Changes to a helical minibinder against a phage tail protein domain

The binder covers a patch of short strands and their flanking loops on a Siphovirus-type tail component RIFT-related domain-containing protein. This surface mixes tyrosines and leucines with charged side chains and exposed backbone groups. Every structure and binding effect here is predicted from modelled interfaces, and none is measured.

Target sequence: MIILDGKNISEFGFEMEPGHEDPITPNMERKTLAIPGRPGIWDFGTEIREKAFSFPIKIMDRFHDRMQQVYNELVAFLFDAYGQPREIKMVREYEPDKFYMVKVVQQMIPERPSEDGTLNLPFIANGGYKFATANQYDPKENYLYDQDYQYDTGLMYANPKYFQWIYDRHYSGINNYSSLNTDFIIEIVGTITDPSITNLNTNQKLTLPSISNGKLVIDGKRFVVIKNGQDILDGSNYNFFYIQPGEVGFLFEGEKPNATVTYRWLHKFM

Starting binder, 79 residues: MSRRQKHRRIMRELLEQLPERLGDRDAELVKEVRELQKAIPDEDLSDEENDELIRRLNEAMDKVYRTLDPKERKELRQQ

Predicted starting complex, target first:
Amino acid sequence: MIILDGKNISEFGFEMEPGHEDPITPNMERKTLAIPGRPGIWDFGTEIREKAFSFPIKIMDRFHDRMQQVYNELVAFLFDAYGQPREIKMVREYEPDKFYMVKVVQQMIPERPSEDGTLNLPFIANGGYKFATANQYDPKENYLYDQDYQYDTGLMYANPKYFQWIYDRHYSGINNYSSLNTDFIIEIVGTITDPSITNLNTNQKLTLPSISNGKLVIDGKRFVVIKNGQDILDGSNYNFFYIQPGEVGFLFEGEKPNATVTYRWLHKFM
Amino acid sequence: MSRRQKHRRIMRELLEQLPERLGDRDAELVKEVRELQKAIPDEDLSDEENDELIRRLNEAMDKVYRTLDPKERKELRQQ
């Protein structure tokens, strides 16, 4: 059974059939080079492509007039107003703490459209990663609820961890339950002179511009600093870092802080 | 050295000079900081215990920084 954007497949008028394809690993492409005159091949690593899912589903109500309406409503859910496949949050019931971001990628043809109402639902998860929300595995202290932040890939960074930054050298951290290194977004709202953030796991220090009743967005995926809605070129050393699996500590330093700091990330798994 | 042991060393370093810098200004705060210094353990903590330790650290640091003047705060940042 699968849940799509919080709705069980049965809420769309379908039931799951046996024979689903649910890969454990993504499709991969080795990047290699054969060097003339040398035995073997030179291996430059592996490109991770996608996970492709196939879910056989069947219409529960087989009245002909209702069948076409059920198909039309599923299609209207799977595509946006421009006719493009939507990014959909898919939760598999046997791993309910994790989700994929999926979209349909090929045509769906019912086997016997007027009689059986059976079809394959072909989803793809780009990169093949599954995610969990930042607060999924922690006690719920210091997490905001119902504050969605959509990154430009359609990925939701809900339920961020936060703290009040009110003294000049503030220790803070997160528990990264990921199996992989992750990117993150840090938001600083308020006032701080000459701020910096040190990742205590790597000793990398990111210097940042001052704000006065303003907002900094430190985007660790795109490697940009946004001050008051403007992508700035000066005022940072651009020494960005990733978040490693496990406990990650940060030291926030600056003069006369009075700000709220928010961490936005997702736990990330193969 | 575990990541938590490294982080606790940093917590101890943050507290290290605070009693001396406070001096006679707030004997109760000096006592509180010294008690926190002793309370930072050498062994591993549960996630909940570690979060509580961080909360105590941040509360103590806030109280100290409210007591220090701007020159003293600047000196601590440079350490």

Trial 1, E48->D versus the parent sequence: predicted binding is about equivalent. In helix 3, E48 has no stable contact with the target. The shorter aspartate forms a salt bridge with target K140, and binder R3 gains packing against target E247. The new ion pair may be too exposed to water to add much. The change is not kept.

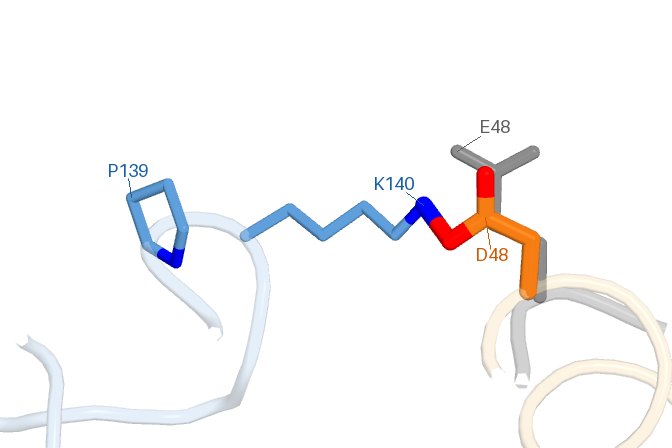
E48->D beside target P139 and K140, with the old side chain gray, the new one orange and target residues blue. Only one of the repeated predictions is pictured each time, with dashes for its possible hydrogen bonds; the text follows the consensus of the predictions, so the two can differ.

In trial 2, should the binder carry R55->N, its affinity is expected to fall. R55, in helix 3, only grazes target E141, yet the asparagine variant has no reliable placement on the target. So slight a contact explains little, though lost charge attraction or asparagine's weaker helix preference could contribute. R55 stays.

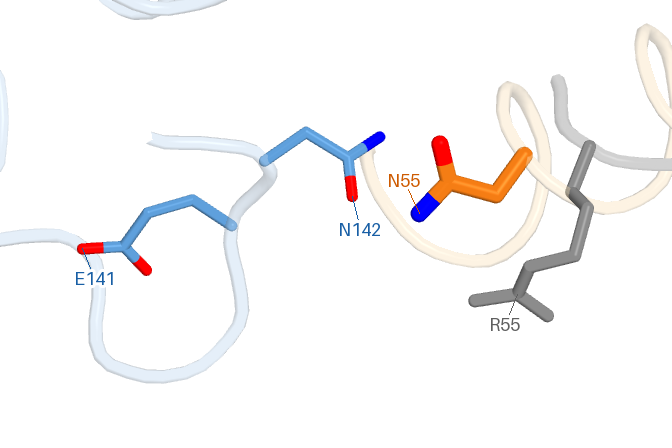
R55->N near target E141 and N142.

In trial 3, predicted binding by the R3->Y variant trails that of the parent sequence. R3, in the N-terminal loop, hydrogen bonds to the backbone of target P245. With tyrosine, the binding arrangement is uncertain. A stiff, neutral ring may be a poor substitute for a flexible donor near the acidic target E247.

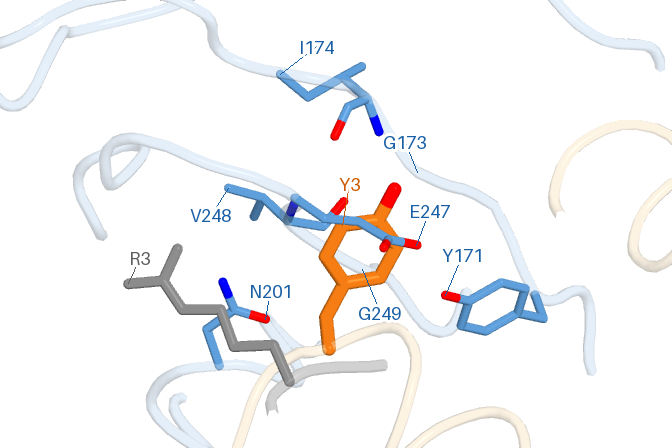
R3->Y overlaid on the parent pose, near target Y171, N201 and E247.

With R77->L in trial 4, the binder likely ranks below the parent sequence in predicted affinity. From helix 4, R77 lies against target D168, R169 and E255 and forms salt bridges with both acids. Leucine cannot make those pairs, a plausible reason that the variant finds no dependable position.

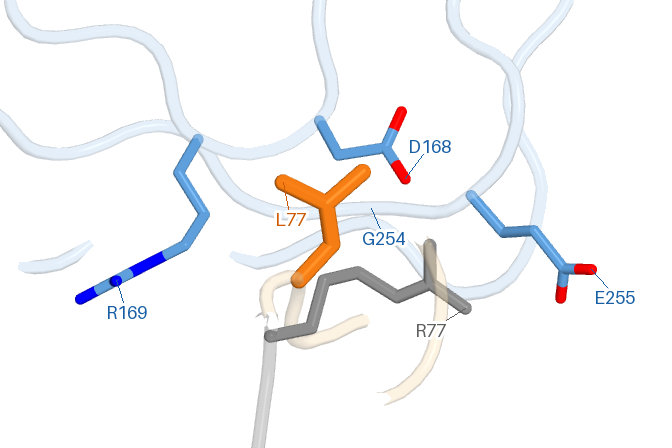
R77->L overlaid on the parent pose, near target D168, R169 and E255.

Trial 5 considers H7->R. Relative to the parent sequence, predicted affinity is lowered. H7, in helix 1, hydrogen bonds to target Y171 and N201 and rests against Y171, E247 and V248. The arginine variant cannot be placed with confidence, suggesting that this site suits a compact polar ring better than a long charged chain.

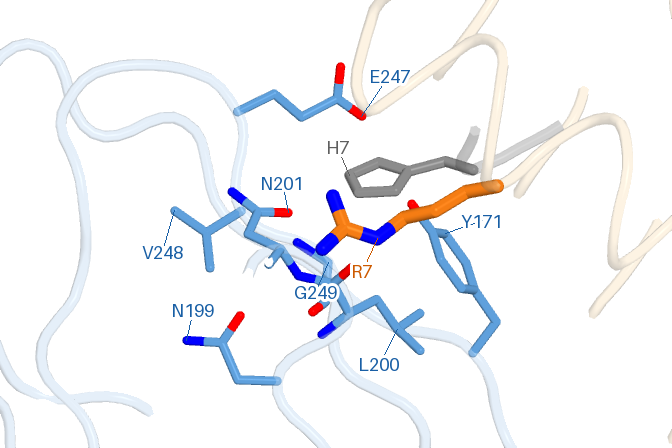
H7->R overlaid on the parent pose, among target Y171, N201, E247 and V248.

Trial 6, R77->E versus the parent sequence: predicted binding is worse. A negative charge replaces the arginine that pairs with target D168 and E255, and no convincing complex emerges. Repulsion is plausible, but neutral leucine also loses ground, so the shared cause may be the missing arginine. The starting design remains the parent sequence.

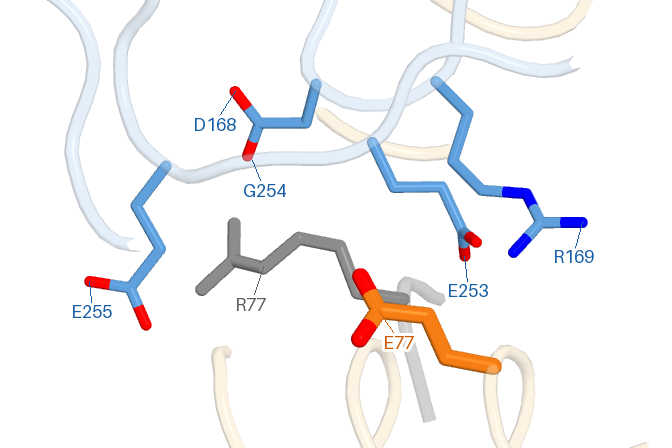
R77->E near target D168, R169 and E255.

In trial 7, should the binder carry K6->R, its affinity is expected to rise sharply. K6, in helix 1, hydrogen bonds to target N203 and the backbone of L200. R6 instead lies against target E247, hydrogen bonds to its backbone, and bonds to it through its own backbone too.

The binder also shifts. Its H7 gains a backbone hydrogen bond to E247, and its I10 and L14 settle against target Y171. Lost are the R3 bond to P245, the R4 salt bridge with E247 and the packing of H7 on Y171. The gain may come from this reseating as a whole. K6->R is carried forward in the new parent sequence.

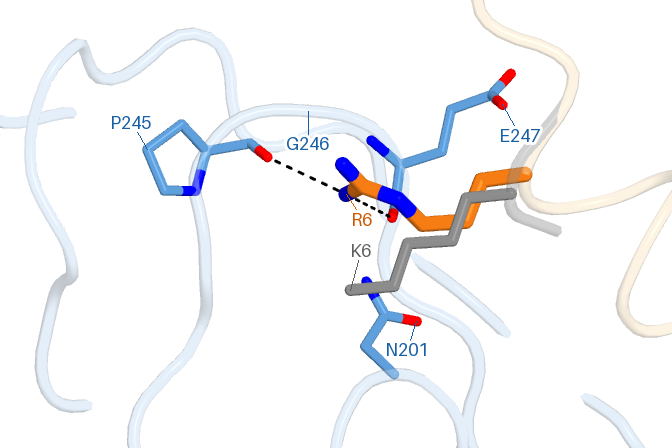
K6->R near target N201, P245 and E247, with the old binder overlaid on the new pose.

In trial 8, predicted binding by the M11->F variant falls far behind that of the parent sequence. M11, in helix 1, now only brushes target Y171. Phenylalanine does pack against that ring, but binder R6 loses its hydrogen bonds and packing with target E247. The added bulk probably displaces the helix, buying one contact at the cost of a more valuable set.

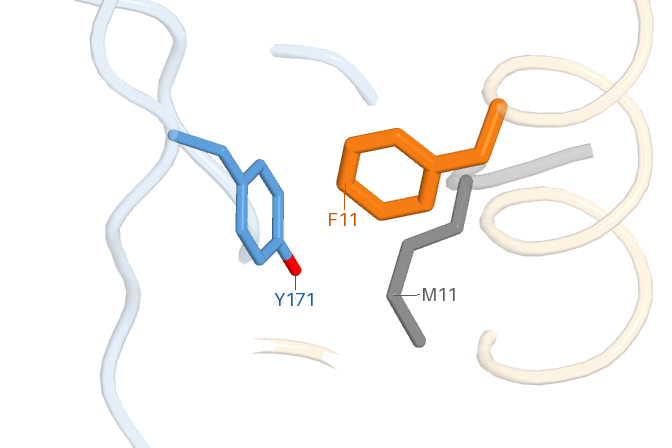
M11->F beside target Y171.

With L57->E in trial 9, the binder likely ranks far below the parent sequence in predicted affinity. L57, in helix 3, presses against target Y171, while the glutamate variant has no trustworthy placement. Burying a carboxylate against an aromatic ring would be costly and would remove a hydrophobic contact.

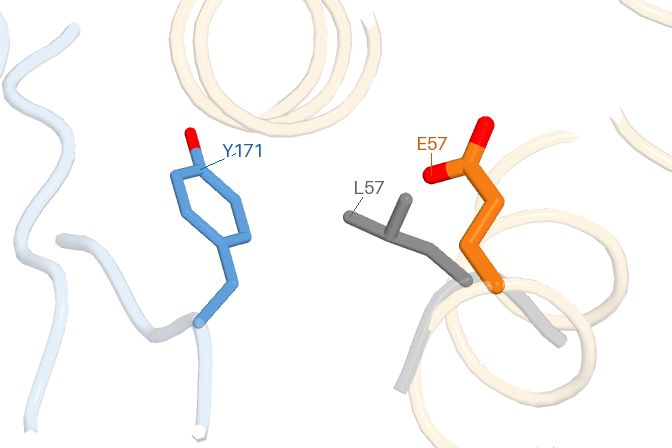
L57->E overlaid on the parent pose, beside target Y171.

Trial 10 considers L57->N. Relative to the parent sequence, predicted affinity is greatly lowered, and the complex is again uncertain. Asparagine is neutral and near leucine in size, so charge alone cannot explain both results. The contact with target Y171 appears to need a nonpolar side chain, and L57 stays.

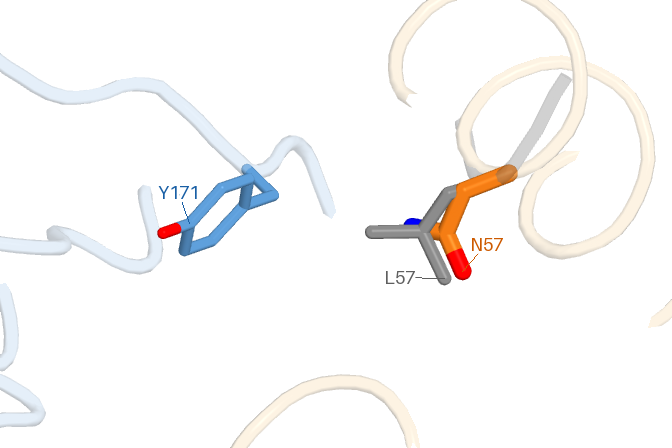
L57->N overlaid on the parent pose, beside target Y171.

Trial 11, Q5->R versus the parent sequence: predicted binding is much worse. Q5, near the start of helix 1, makes only marginal contact with target E247. Arginine might seem a natural partner for that acid, yet the variant has no well-defined position on the target. The contacts do not account for the loss.

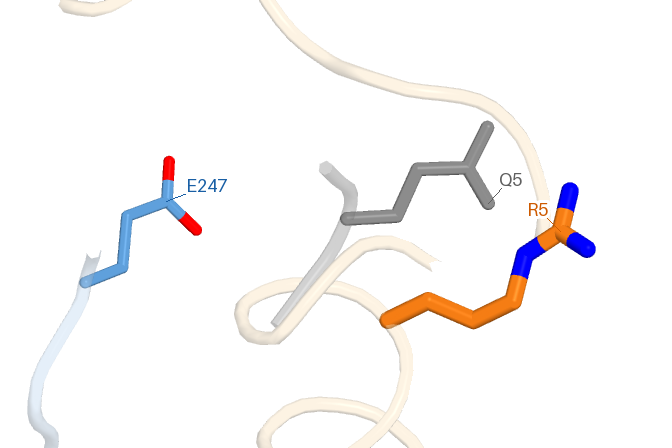
Q5->R beside target E247.

In trial 12, should the binder carry L14->F, its affinity is expected to drop steeply. L14, in helix 1, rests on target Y171, and with phenylalanine no credible arrangement appears. Both side chains are hydrophobic, so shape is the likelier problem. As at position 11, a rigid ring may take more room than this face allows.

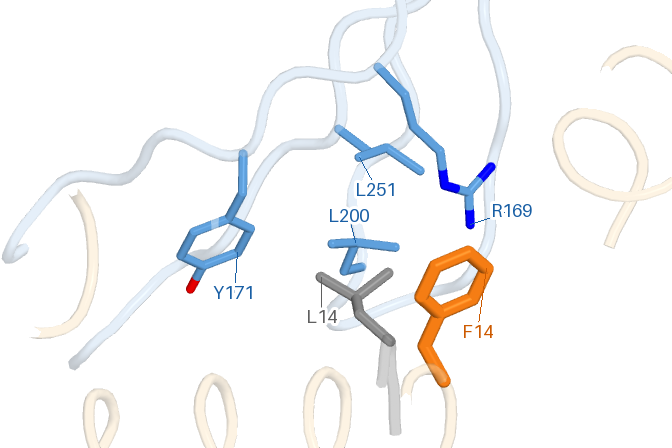
L14->F overlaid on the parent pose, near target R169, Y171, L200 and L251.

In trial 13, predicted binding by the N58->Y variant trails that of the parent sequence by a wide margin. N58, in helix 3, nestles against target Y167, H170 and Y171 and hydrogen bonds to the Y171 backbone. The tyrosine variant cannot be positioned reliably. A small amide can reach the strand's backbone, where a large ring probably neither fits nor reproduces the bond.

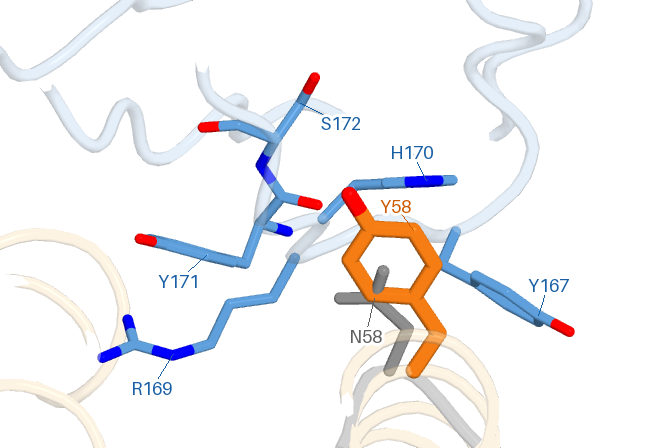
N58->Y overlaid on the parent pose, near target Y167, H170 and Y171.

With R6->M in trial 14, the binder likely ranks alongside the parent sequence in predicted affinity. Methionine gives up arginine's hydrogen bond to the backbone of target E247, but keeps the packing and the bond from its own backbone, and adds contact with target N201. Positive charge therefore seems dispensable here. Lysine is also long and flexible, and the contacts leave open why it favors a different pose. R6 is retained.

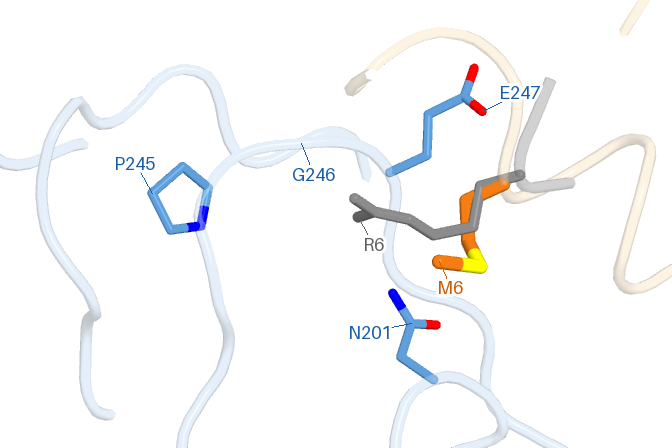
R6->M near target N201, P245 and E247.

Trial 15 considers R4->H. Relative to the parent sequence, predicted affinity is raised. R4, in the N-terminal loop, has had little contact with target E247 since the binder shifted. H4 hydrogen bonds to E247 through its backbone, so histidine may help indirectly, by letting the loop present that group to the acid. The change joins K6->R in the parent sequence.

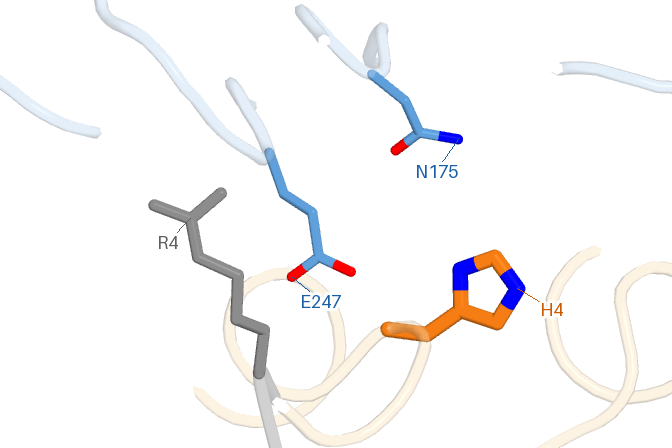
R4->H near target N175 and E247, with the old binder overlaid on the new pose.

Trial 16, R77->E versus the updated parent sequence: predicted binding is far worse. R77 now has different partners, hydrogen bonding to the backbone of target D194, bonding to K205 through its own backbone, and lying against E253. E77 instead rests on target R169, and the binder moves.

Binder R6 gains contact with target N201, H7 with G249, and R8 a salt bridge with E247, but H4, Q5 and R6 all lose their backbone hydrogen bonds to E247. Arginine at this end thus seems to help hold the other end in register. R77 stays.

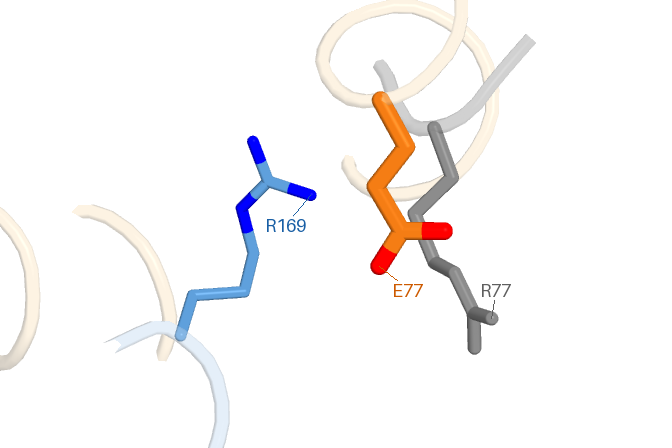
R77->E beside target R169, with the old binder overlaid on the new pose.

In trial 17, should the binder carry H7->F, its affinity is expected to fall sharply. H7 now hydrogen bonds to target Y171 and N175, packs against G173 and E247, and bonds to E247 through its backbone. Phenylalanine offers a ring without polar atoms, and its variant has no dependable placement. Taken with the arginine result, this suggests a need for both compact shape and hydrogen bonding.

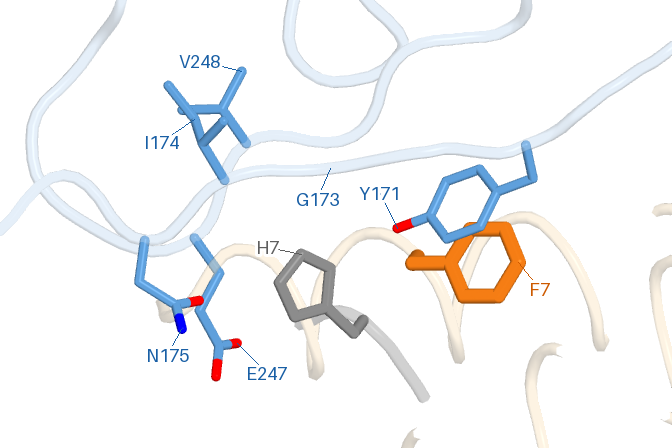
H7->F overlaid on the parent pose, among target Y171, G173, N175 and E247.

The best design overall carries K6->R and R4->H. Its modelled interface is confident, and it is predicted to bind far better than the start.

Final sequence: MSRHQRHRRIMRELLEQLPERLGDRDAELVKEVRELQKAIPDEDLSDEENDELIRRLNEAMDKVYRTLDPKERKELRQQ

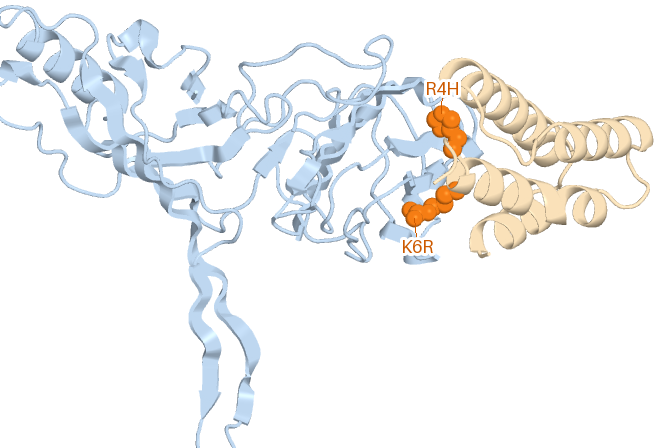
The final complex, with the target pale blue, the binder pale orange and side chains that differ from the start as orange spheres.

The predictions favor a binder that engages two main features of this target. One is E247, which hydrogen bonds with the backbone of binder residues 4 through 7. Histidine is preferred over arginine at position 4, glutamine over arginine at 5, and arginine or methionine over lysine at 6. Position 7 favors histidine, whose small polar ring reaches target Y171 and N175.

The other is target Y171, covered by binder I10, L14, I54 and L57, with N58 bonding to its backbone. Leucine suits positions 14 and 57, and a small amide suits 58, while I10 and I54 are untested. Away from this center, the predictions favor keeping arginine at 77, near acidic target residues, and at 3 and 55, though those two are tested only in the starting design.

The changes to avoid are large rings at 7, 11, 14 and 58, arginine at 7, polar side chains at 57, and leucine or glutamate at 77. An added salt bridge or aromatic contact is not enough to improve predicted binding, particularly when the backbone hydrogen bonds to E247 are lost along the way.